# Shaping a minibinder against TsaE

A phenylalanine in a loop marks this site on the tRNA threonylcarbamoyladenosine biosynthesis protein TsaE, from Candidatus Kaiserbacteria bacterium. Beside it lie a strand and a short helix. Every structure and outcome described here is computed rather than measured.

Target sequence: MTQTTYTVAQPTDFLPIVKEILGYPYVTTGQAVVIALMGDLGAGKTTFTQQLGAVLGVSGSITSPTFTIMKQYPLTHAQFDTLVHIDAYRFESESEAVPLRLTEIFETPRTIVCLEWPERIATVVSDTAIKMNIEVGPNNDRIVTIDWPTGK

Starting binder, 78 residues: MITEKEAERIYRRFAKLAKKYGAEVERLYQDADGKPFFFVILKLNGVTMVMPLNANPKSEKNEKKKLKKAKEFLKEQQ

This is the structural model for those sequences.
Amino acid sequence: MTQTTYTVAQPTDFLPIVKEILGYPYVTTGQAVVIALMGDLGAGKTTFTQQLGAVLGVSGSITSPTFTIMKQYPLTHAQFDTLVHIDAYRFESESEAVPLRLTEIFETPRTIVCLEWPERIATVVSDTAIKMNIEVGPNNDRIVTIDWPTGK
Amino acid sequence: MITEKEAERIYRRFAKLAKKYGAEVERLYQDADGKPFFFVILKLNGVTMVMPLNANPKSEKNEKKKLKKAKEFLKEQQ
Repeated sequence: MTQTTYTVAQPTDFLPIVKEILGYPYVTTGQAVVIALMGDLGAGKTTFTQQLGAVLGVSGSITSPTFTIMKQYPLTHAQFDTLVHIDAYRFESESEAVPLRLTEIFETPRTIVCLEWPERIATVVSDTAIKMNIEVGPNNDRIVTIDWPTGK
Repeated sequence: MITEKEAERIYRRFAKLAKKYGAEVERLYQDADGKPFFFVILKLNGVTMVMPLNANPKSEKNEKKKLKKAKEFLKEQQ
């Protein structure tokens, strides 16, 4: 696992991180790109997803899907057809995720997934996921740590 | 836990809301570990929202919040 650390003081400071994720070299022709977003409530997981969505060309608002569980946004991007935003915060057990058919989503080509609170459904989160942890730092900035899958 | 009858009642409220906005609506029933789960799926202008109908043992306040969130979603997609 390769690890990278960033400091984010304002929402647009996520943009270099988004660009690095979208440029990360891996074979994705048969699978979704899954970004597992960890961090406390209010740490910036949805803010990151909003910045990613803006770069991918989502024309509408991206809002937290905590009560809705999942939202899917169509894209006209060269690399991706769909952004899937999932918030697992309210799952009480992993069996609650079974009806969402997450394995099918994760196996769908040309799909990028932002999964908030991945620890609530850890058994379905692949080792190929990009794992991002967002912590509040000393000056109320964010310390963003990414564990890159396979180093590829 | 909600019953199937309660899930159908709640679903009808979502369906009425969806019809008002011209949205597609579906419900999904799944049995996971012996527990029935109900979801509502709303789609408008290509954007899909999936929301569970299973109540925590919480009051009707949770149902009102879910309907409010669904309405907000539908407005955002217009």

The binder's third strand pairs with the target strand spanning Ile69 to Pro74. Its first two strands face the target helix around Pro99, and its second helix meets the loop phenylalanine, Phe67. Mutations are always in the binder, and each design is compared with the template, the best design so far.

## Lysine in place of Ala32

Ala32, on the first strand, only grazes the target's Ser95. With lysine here, predicted affinity is essentially unchanged, so the template stays. The long side chain finds no stable partner.

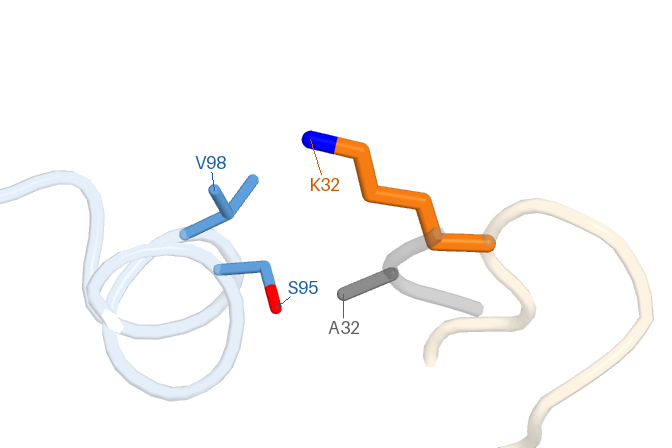
Lysine in place of Ala32 near target Ser95 and Val98, with the old side chain gray, the new one orange and the target blue. Here and below, any dashes link polar atoms that lie close in one sampled model; only those that persist from model to model count as bonds in the text.

## Valine in place of Phe39, glutamine in place of Thr48

Phe39, on the second strand, rests against the target's Pro99 and Leu100. Thr48, on the third, touches target Gln72 and pairs with its backbone. The calculation disfavors this design, and it is dropped. It yields no reliable bound arrangement, so neither mutation can be singled out.

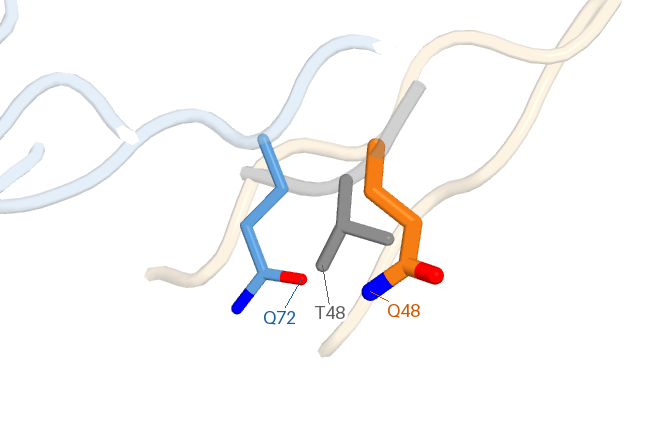
Glutamine in place of Thr48, with target Gln72.

## Threonine in place of Val50

Val50, on the third strand, lies against the target's Met70 and hydrogen-bonds to its backbone. Threonine is predicted to improve binding and enters the template. It keeps valine's branched, strand-friendly shape while adding a hydroxyl, but its contacts are the same and leave the gain unexplained.

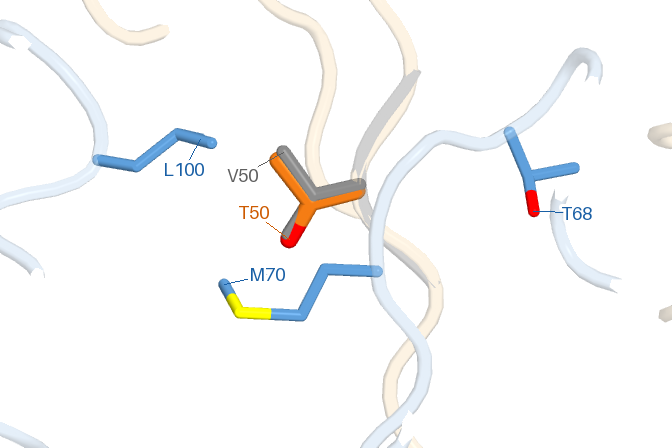
Threonine in place of Val50, with target Thr68, Met70 and Leu100.

## Leucine in place of Phe39, glutamate in place of Lys69

Phe39 covers the target's Pro99 and Leu100, while Lys69, on the second helix, leans on target Phe67. Predicted affinity is much higher, and both mutations are carried forward.

Leu39 retains only Pro99. Glu69 nestles against the target loop from Pro65 to Phe67, hydrogen-bonding to the backbone of Thr66, Phe67 and Thr68 and to the Thr68 side chain. The binder's Met51, Asn62 and Lys66 also gather around Phe67. A carboxylate can accept bonds from backbone NH groups, as lysine cannot, which suggests an explanation, though this pair alone cannot assign credit.

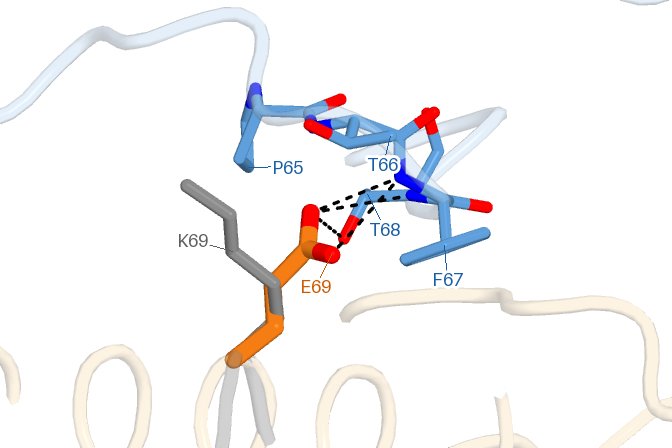
Glutamate in place of Lys69, with target Pro65, Thr66, Phe67 and Thr68.

## Isoleucine in place of Leu28, arginine in place of Asn62

Leu28, on the first strand, brushes the target's Pro99, and Asn62, on the second helix, touches target Phe67. The pair is computed to be unfavorable and is discarded. Arg62 forms a salt bridge with target Glu92, but Ile28 has no lasting contact, Met51 leaves Phe67, and Thr50 loses a backbone bond to target Ile69. These losses may outweigh the new bridge.

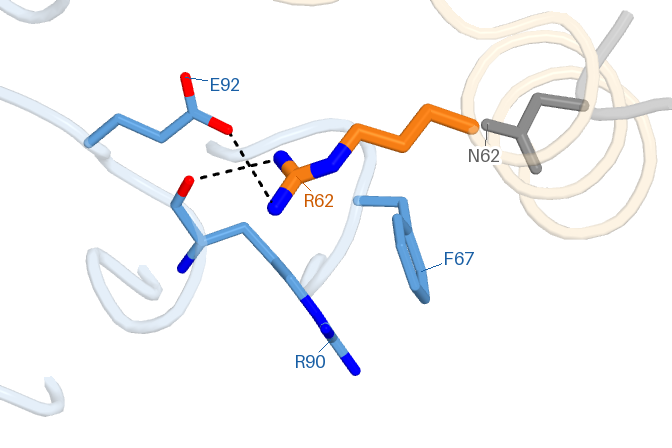
Arginine in place of Asn62, with target Phe67, Arg90 and Glu92.

## Phenylalanine in place of Leu39

Leu39 contacts the target's Pro99. Restoring phenylalanine leaves predicted affinity about level, and leucine stays, although the ring also reaches target Phe91 and Leu100. This points to Glu69 as the source of the earlier gain.

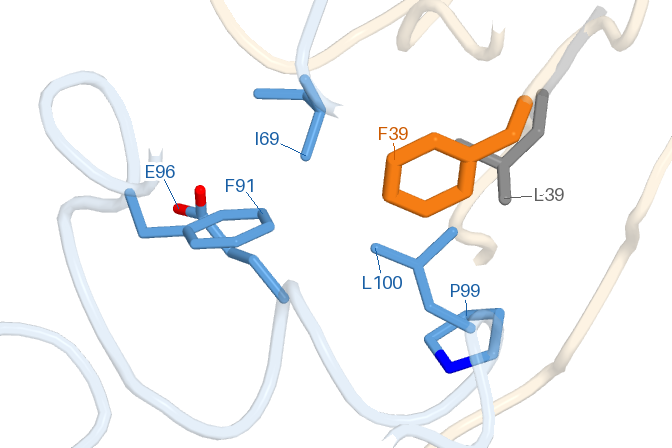
Phenylalanine in place of Leu39, with target Ile69, Phe91, Glu96, Pro99 and Leu100.

## Methionine in place of Pro52

Pro52, on the third strand, sits against the target's Ile69. The calculation is indifferent to methionine, which is not kept. It simply makes the same nonpolar contact.

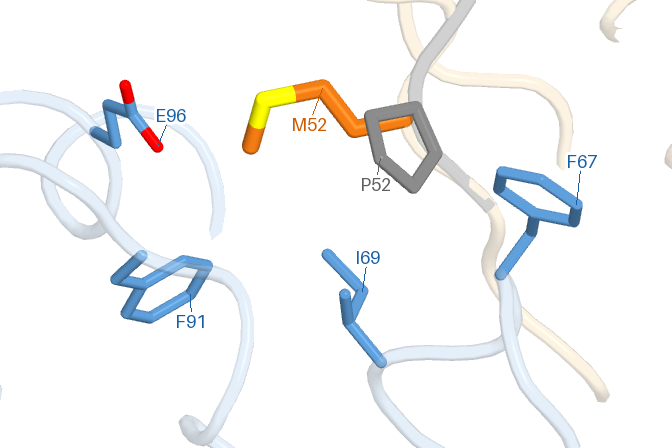
Methionine in place of Pro52, with target Phe67, Ile69, Phe91 and Glu96.

## Glycine in place of Pro52

Glycine removes the ring that meets the target's Ile69. Predicted binding hardly moves, and proline remains. Gly52 only skims target Phe67 and Ile69, so the side chain here seems to contribute little.

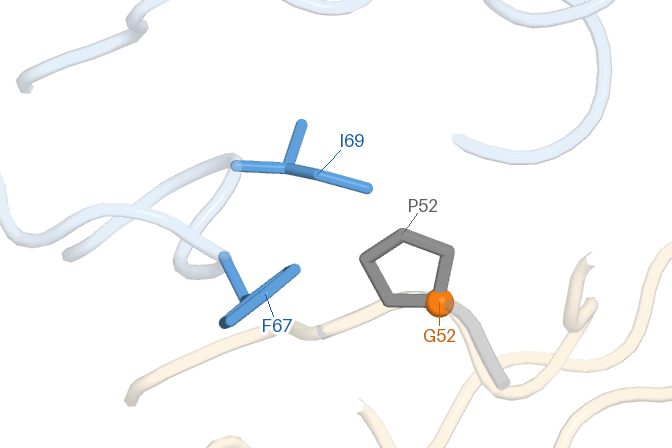
Glycine in place of Pro52, with target Phe67 and Ile69.

## Isoleucine in place of Thr48, leucine in place of Met51, phenylalanine in place of Lys66

Thr48 pairs with the backbone of target Gln72, while Met51 (third strand) and Lys66 (second helix) flank target Phe67. Predicted affinity is much lower, and the template stands. Ile48 and Phe66 keep those partners, but Leu51 shifts to target Thr68. Thr50 loses its bond to target Ile69, and Asn62 and Glu69 each give up some loop contact. The fit may be disturbed, though no single mutation can be blamed.

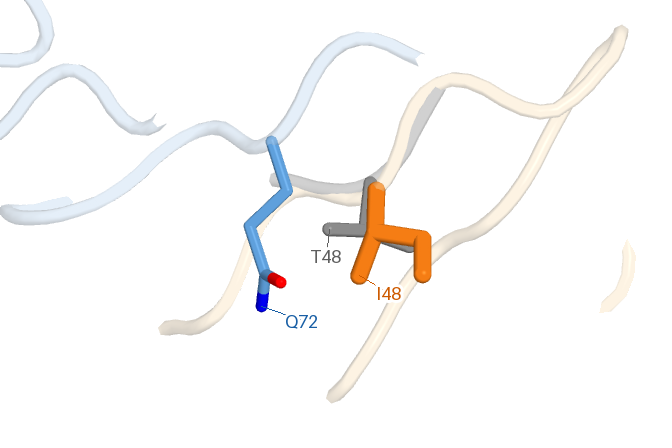
Isoleucine in place of Thr48, with target Gln72.

## Valine in place of Ala32, phenylalanine in place of Leu39, arginine in place of Asn62

Ala32 lightly touches the target's Ser95 and Val98, Leu39 meets Pro99, and Asn62 meets Phe67. The calculation favors this combination, which becomes the template.

Val32 fits snugly against Ser95 and Val98, and Phe39 spans the target's Ile69, Glu96, Pro99 and Leu100. Arg62 lies on Phe67, despite the like charge of target Arg90 nearby. Fuller coverage of the helix is a plausible reason, but Phe39 alone was neutral, and the other two mutations are not isolated.

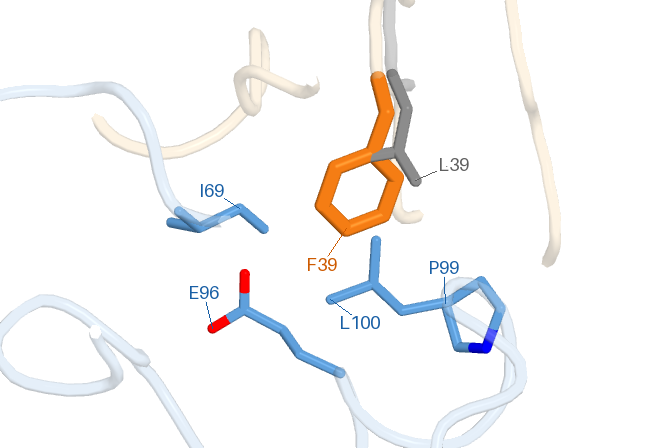
Phenylalanine in place of Leu39, with target Ile69, Glu96, Pro99 and Leu100.

## Methionine in place of Lys65

Lys65, on the second helix, makes only glancing contact with target Phe67. Methionine is computed to be neutral and is left out, even though it settles more closely against the ring.

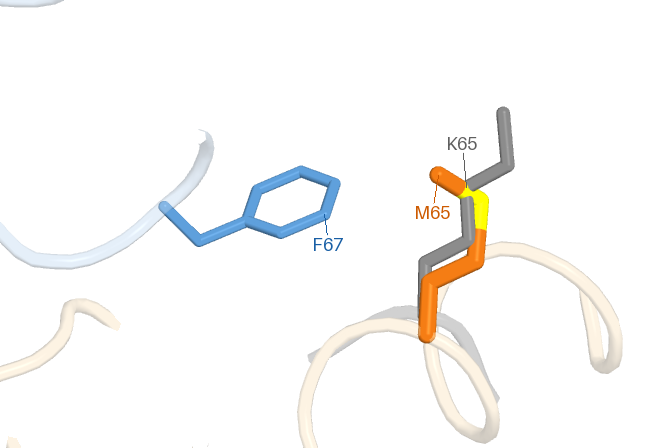
Methionine in place of Lys65, with target Phe67.

## Isoleucine in place of Thr48

This time Thr48, the backbone partner of target Gln72, changes alone. Isoleucine is predicted to impair binding greatly and is rejected. That pairing survives, but Thr50 loses its bond to target Ile69, and Phe37 lets go of target Ser95 and Glu96. The binder may sit differently, although the local contacts do not show why.

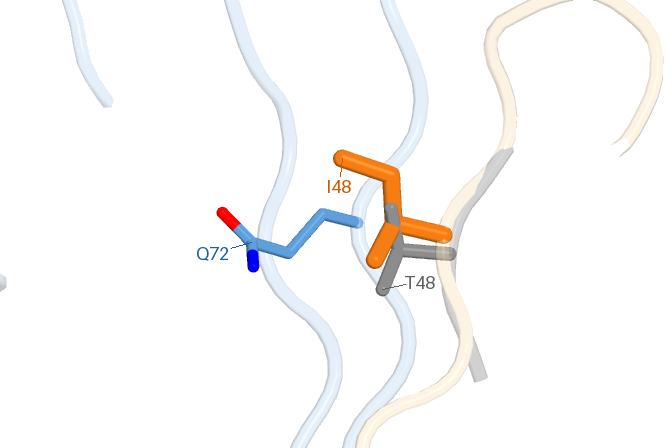
Isoleucine in place of Thr48, with target Gln72.

## Valine in place of Phe37, leucine in place of Met49

Phe37, on the second strand, covers the target's Ser95, Glu96 and Pro99. Met49, on the third, touches target Thr68 and Lys71. Predicted affinity is similar, and the template is retained. Only Ser95 drops out of these contacts, and Phe39 gains target Phe91, so smaller nonpolar groups apparently suffice.

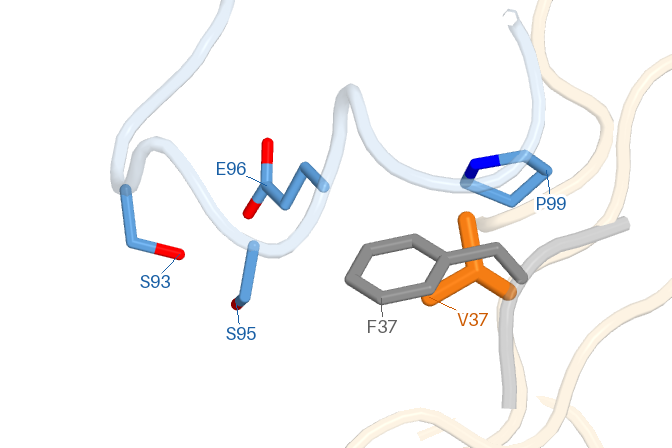
Valine in place of Phe37, with target Ser93, Ser95, Glu96 and Pro99.

## Serine in place of Glu69

Glu69 holds the hydrogen-bond network with the target loop from Thr66 to Thr68. Serine is computed to be unfavorable, so glutamate stays. Ser69 scarcely reaches Phe67 and Thr68, and is probably too short to make those bonds.

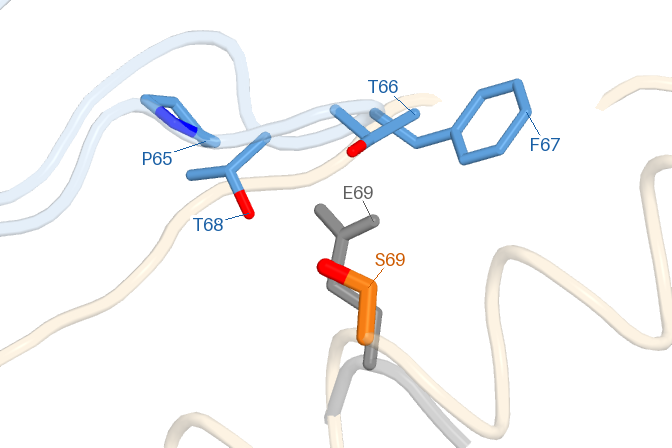
Serine in place of Glu69, with target Pro65, Thr66, Phe67 and Thr68.

## Isoleucine in place of Thr48, phenylalanine in place of Lys66

Thr48 pairs with target Gln72, and Lys66 borders target Phe67. The calculation strongly disfavors this design, and it is set aside. Both new residues keep those partners, so the contacts offer no explanation. The result resembles that of Ile48 alone.

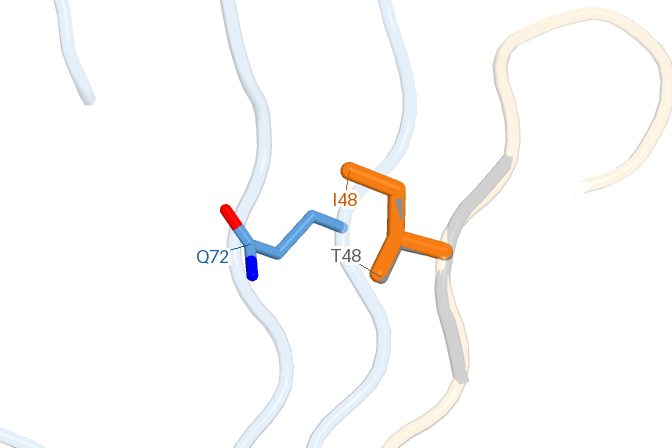
Isoleucine in place of Thr48, with target Gln72.

## Isoleucine in place of Thr48, leucine in place of Met51, glycine in place of Pro52

These third-strand residues meet the target's Gln72, Phe67 and Ile69, respectively. Predicted affinity is about the same, and the template holds. Ile48 stays paired and Leu51 makes only faint contacts, but Gly52 forms a backbone hydrogen bond with Phe67, and the binder's Glu76 bonds to target Ser61. These additions may offset isoleucine's cost, which evidently depends on context.

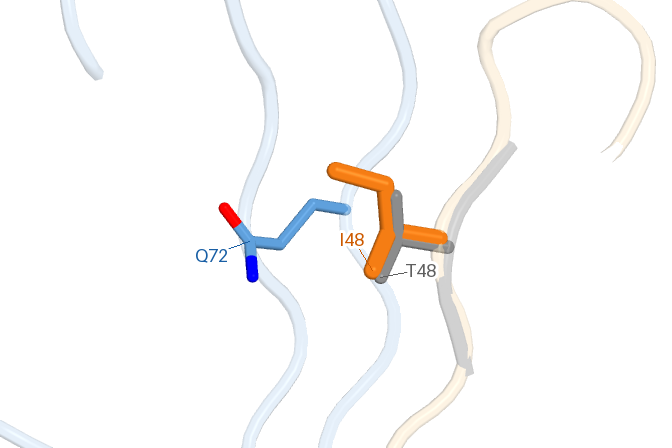
Isoleucine in place of Thr48, with target Gln72.

## Aspartate in place of Lys65

Lys65 sits at the fringe of target Phe67. Reversing its charge has little predicted effect, and lysine is kept. Asp65 touches the ring, but as with methionine, this extra contact seems to matter little.

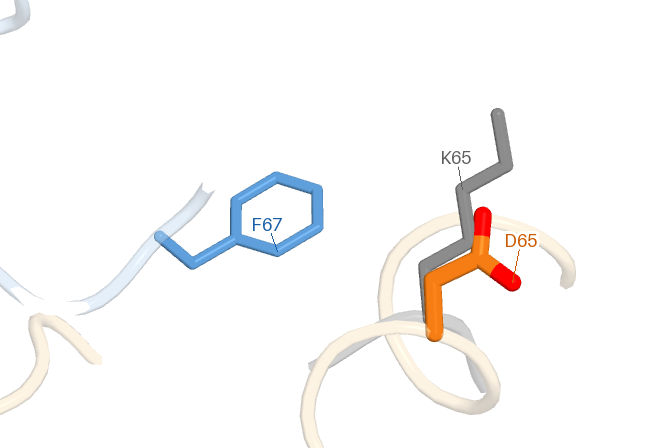
Aspartate in place of Lys65, with target Phe67.

## Lysine in place of Glu69

Here the starting residue replaces the glutamate bonded to the target's Thr66, Phe67 and Thr68. Predicted affinity is far lower, and Glu69 remains. Lysine touches only Phe67, Arg62 leaves that ring, and Thr50 loses its bond to target Ile69. Together with serine, this suggests that the loop needs a hydrogen-bond acceptor with enough reach.

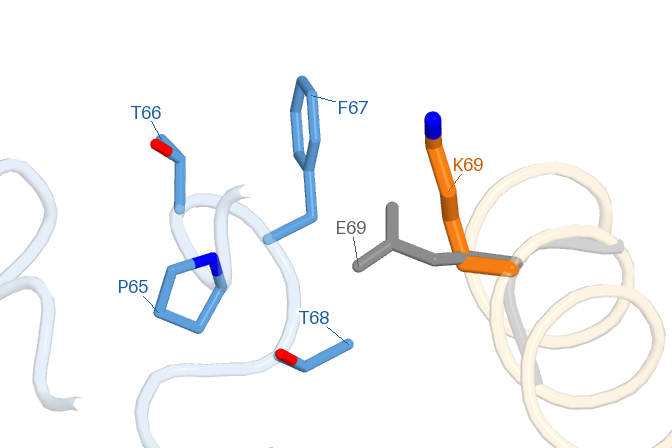
Lysine in place of Glu69, with target Pro65, Thr66, Phe67 and Thr68.

## Aspartate in place of Met51

Met51 lies against target Phe67. Aspartate is predicted to impair binding severely and is not adopted. It hardly reaches Phe67 or Thr68, while Gln30 and Phe37 lose contacts with the target helix. A short, charged group is probably a poor substitute beside an aromatic ring.

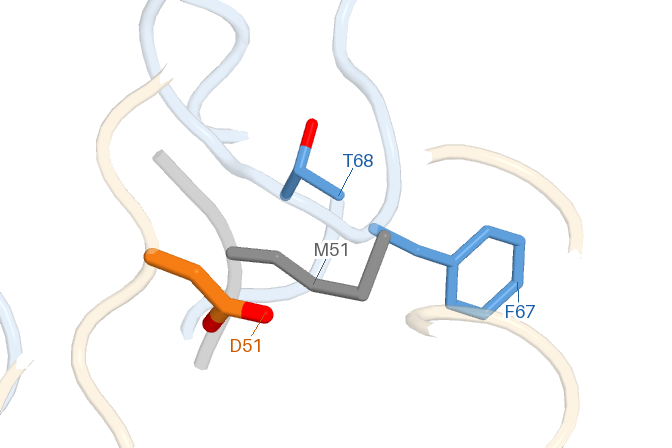
Aspartate in place of Met51, with target Phe67 and Thr68.

## The final design

The best design has valine in place of Ala32, threonine in place of Val50, arginine in place of Asn62 and glutamate in place of Lys69, with Phe39 restored. Its interface is confidently modelled, and its predicted affinity is far higher than at the start.

Final sequence: MITEKEAERIYRRFAKLAKKYGAEVERLYQDVDGKPFFFVILKLNGVTMTMPLNANPKSEKREKKKLKEAKEFLKEQQ

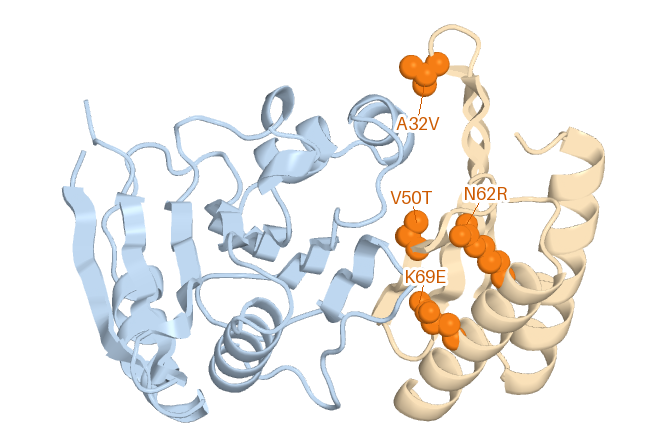
The final complex, with the target pale blue, the binder pale orange and side chains that differ from the start as orange spheres.

## What this target wants

Most clearly, the predictions favor glutamate at binder position 69, accepting hydrogen bonds from the target loop at Thr66 to Thr68. They also favor a nonpolar side chain, methionine, at 51 beside target Phe67, and threonines at 48 and 50, whose backbones pair with the target strand.

The target helix around Pro99 suits nonpolar cover from binder positions 32, 37 and 39, with some latitude in size. Val32 and Arg62 are supported only as part of a combination, while positions 52 and 65 tolerate varied side chains.

The calculations argue against lysine or serine at 69, aspartate at 51 and, in most settings tried, isoleucine at 48.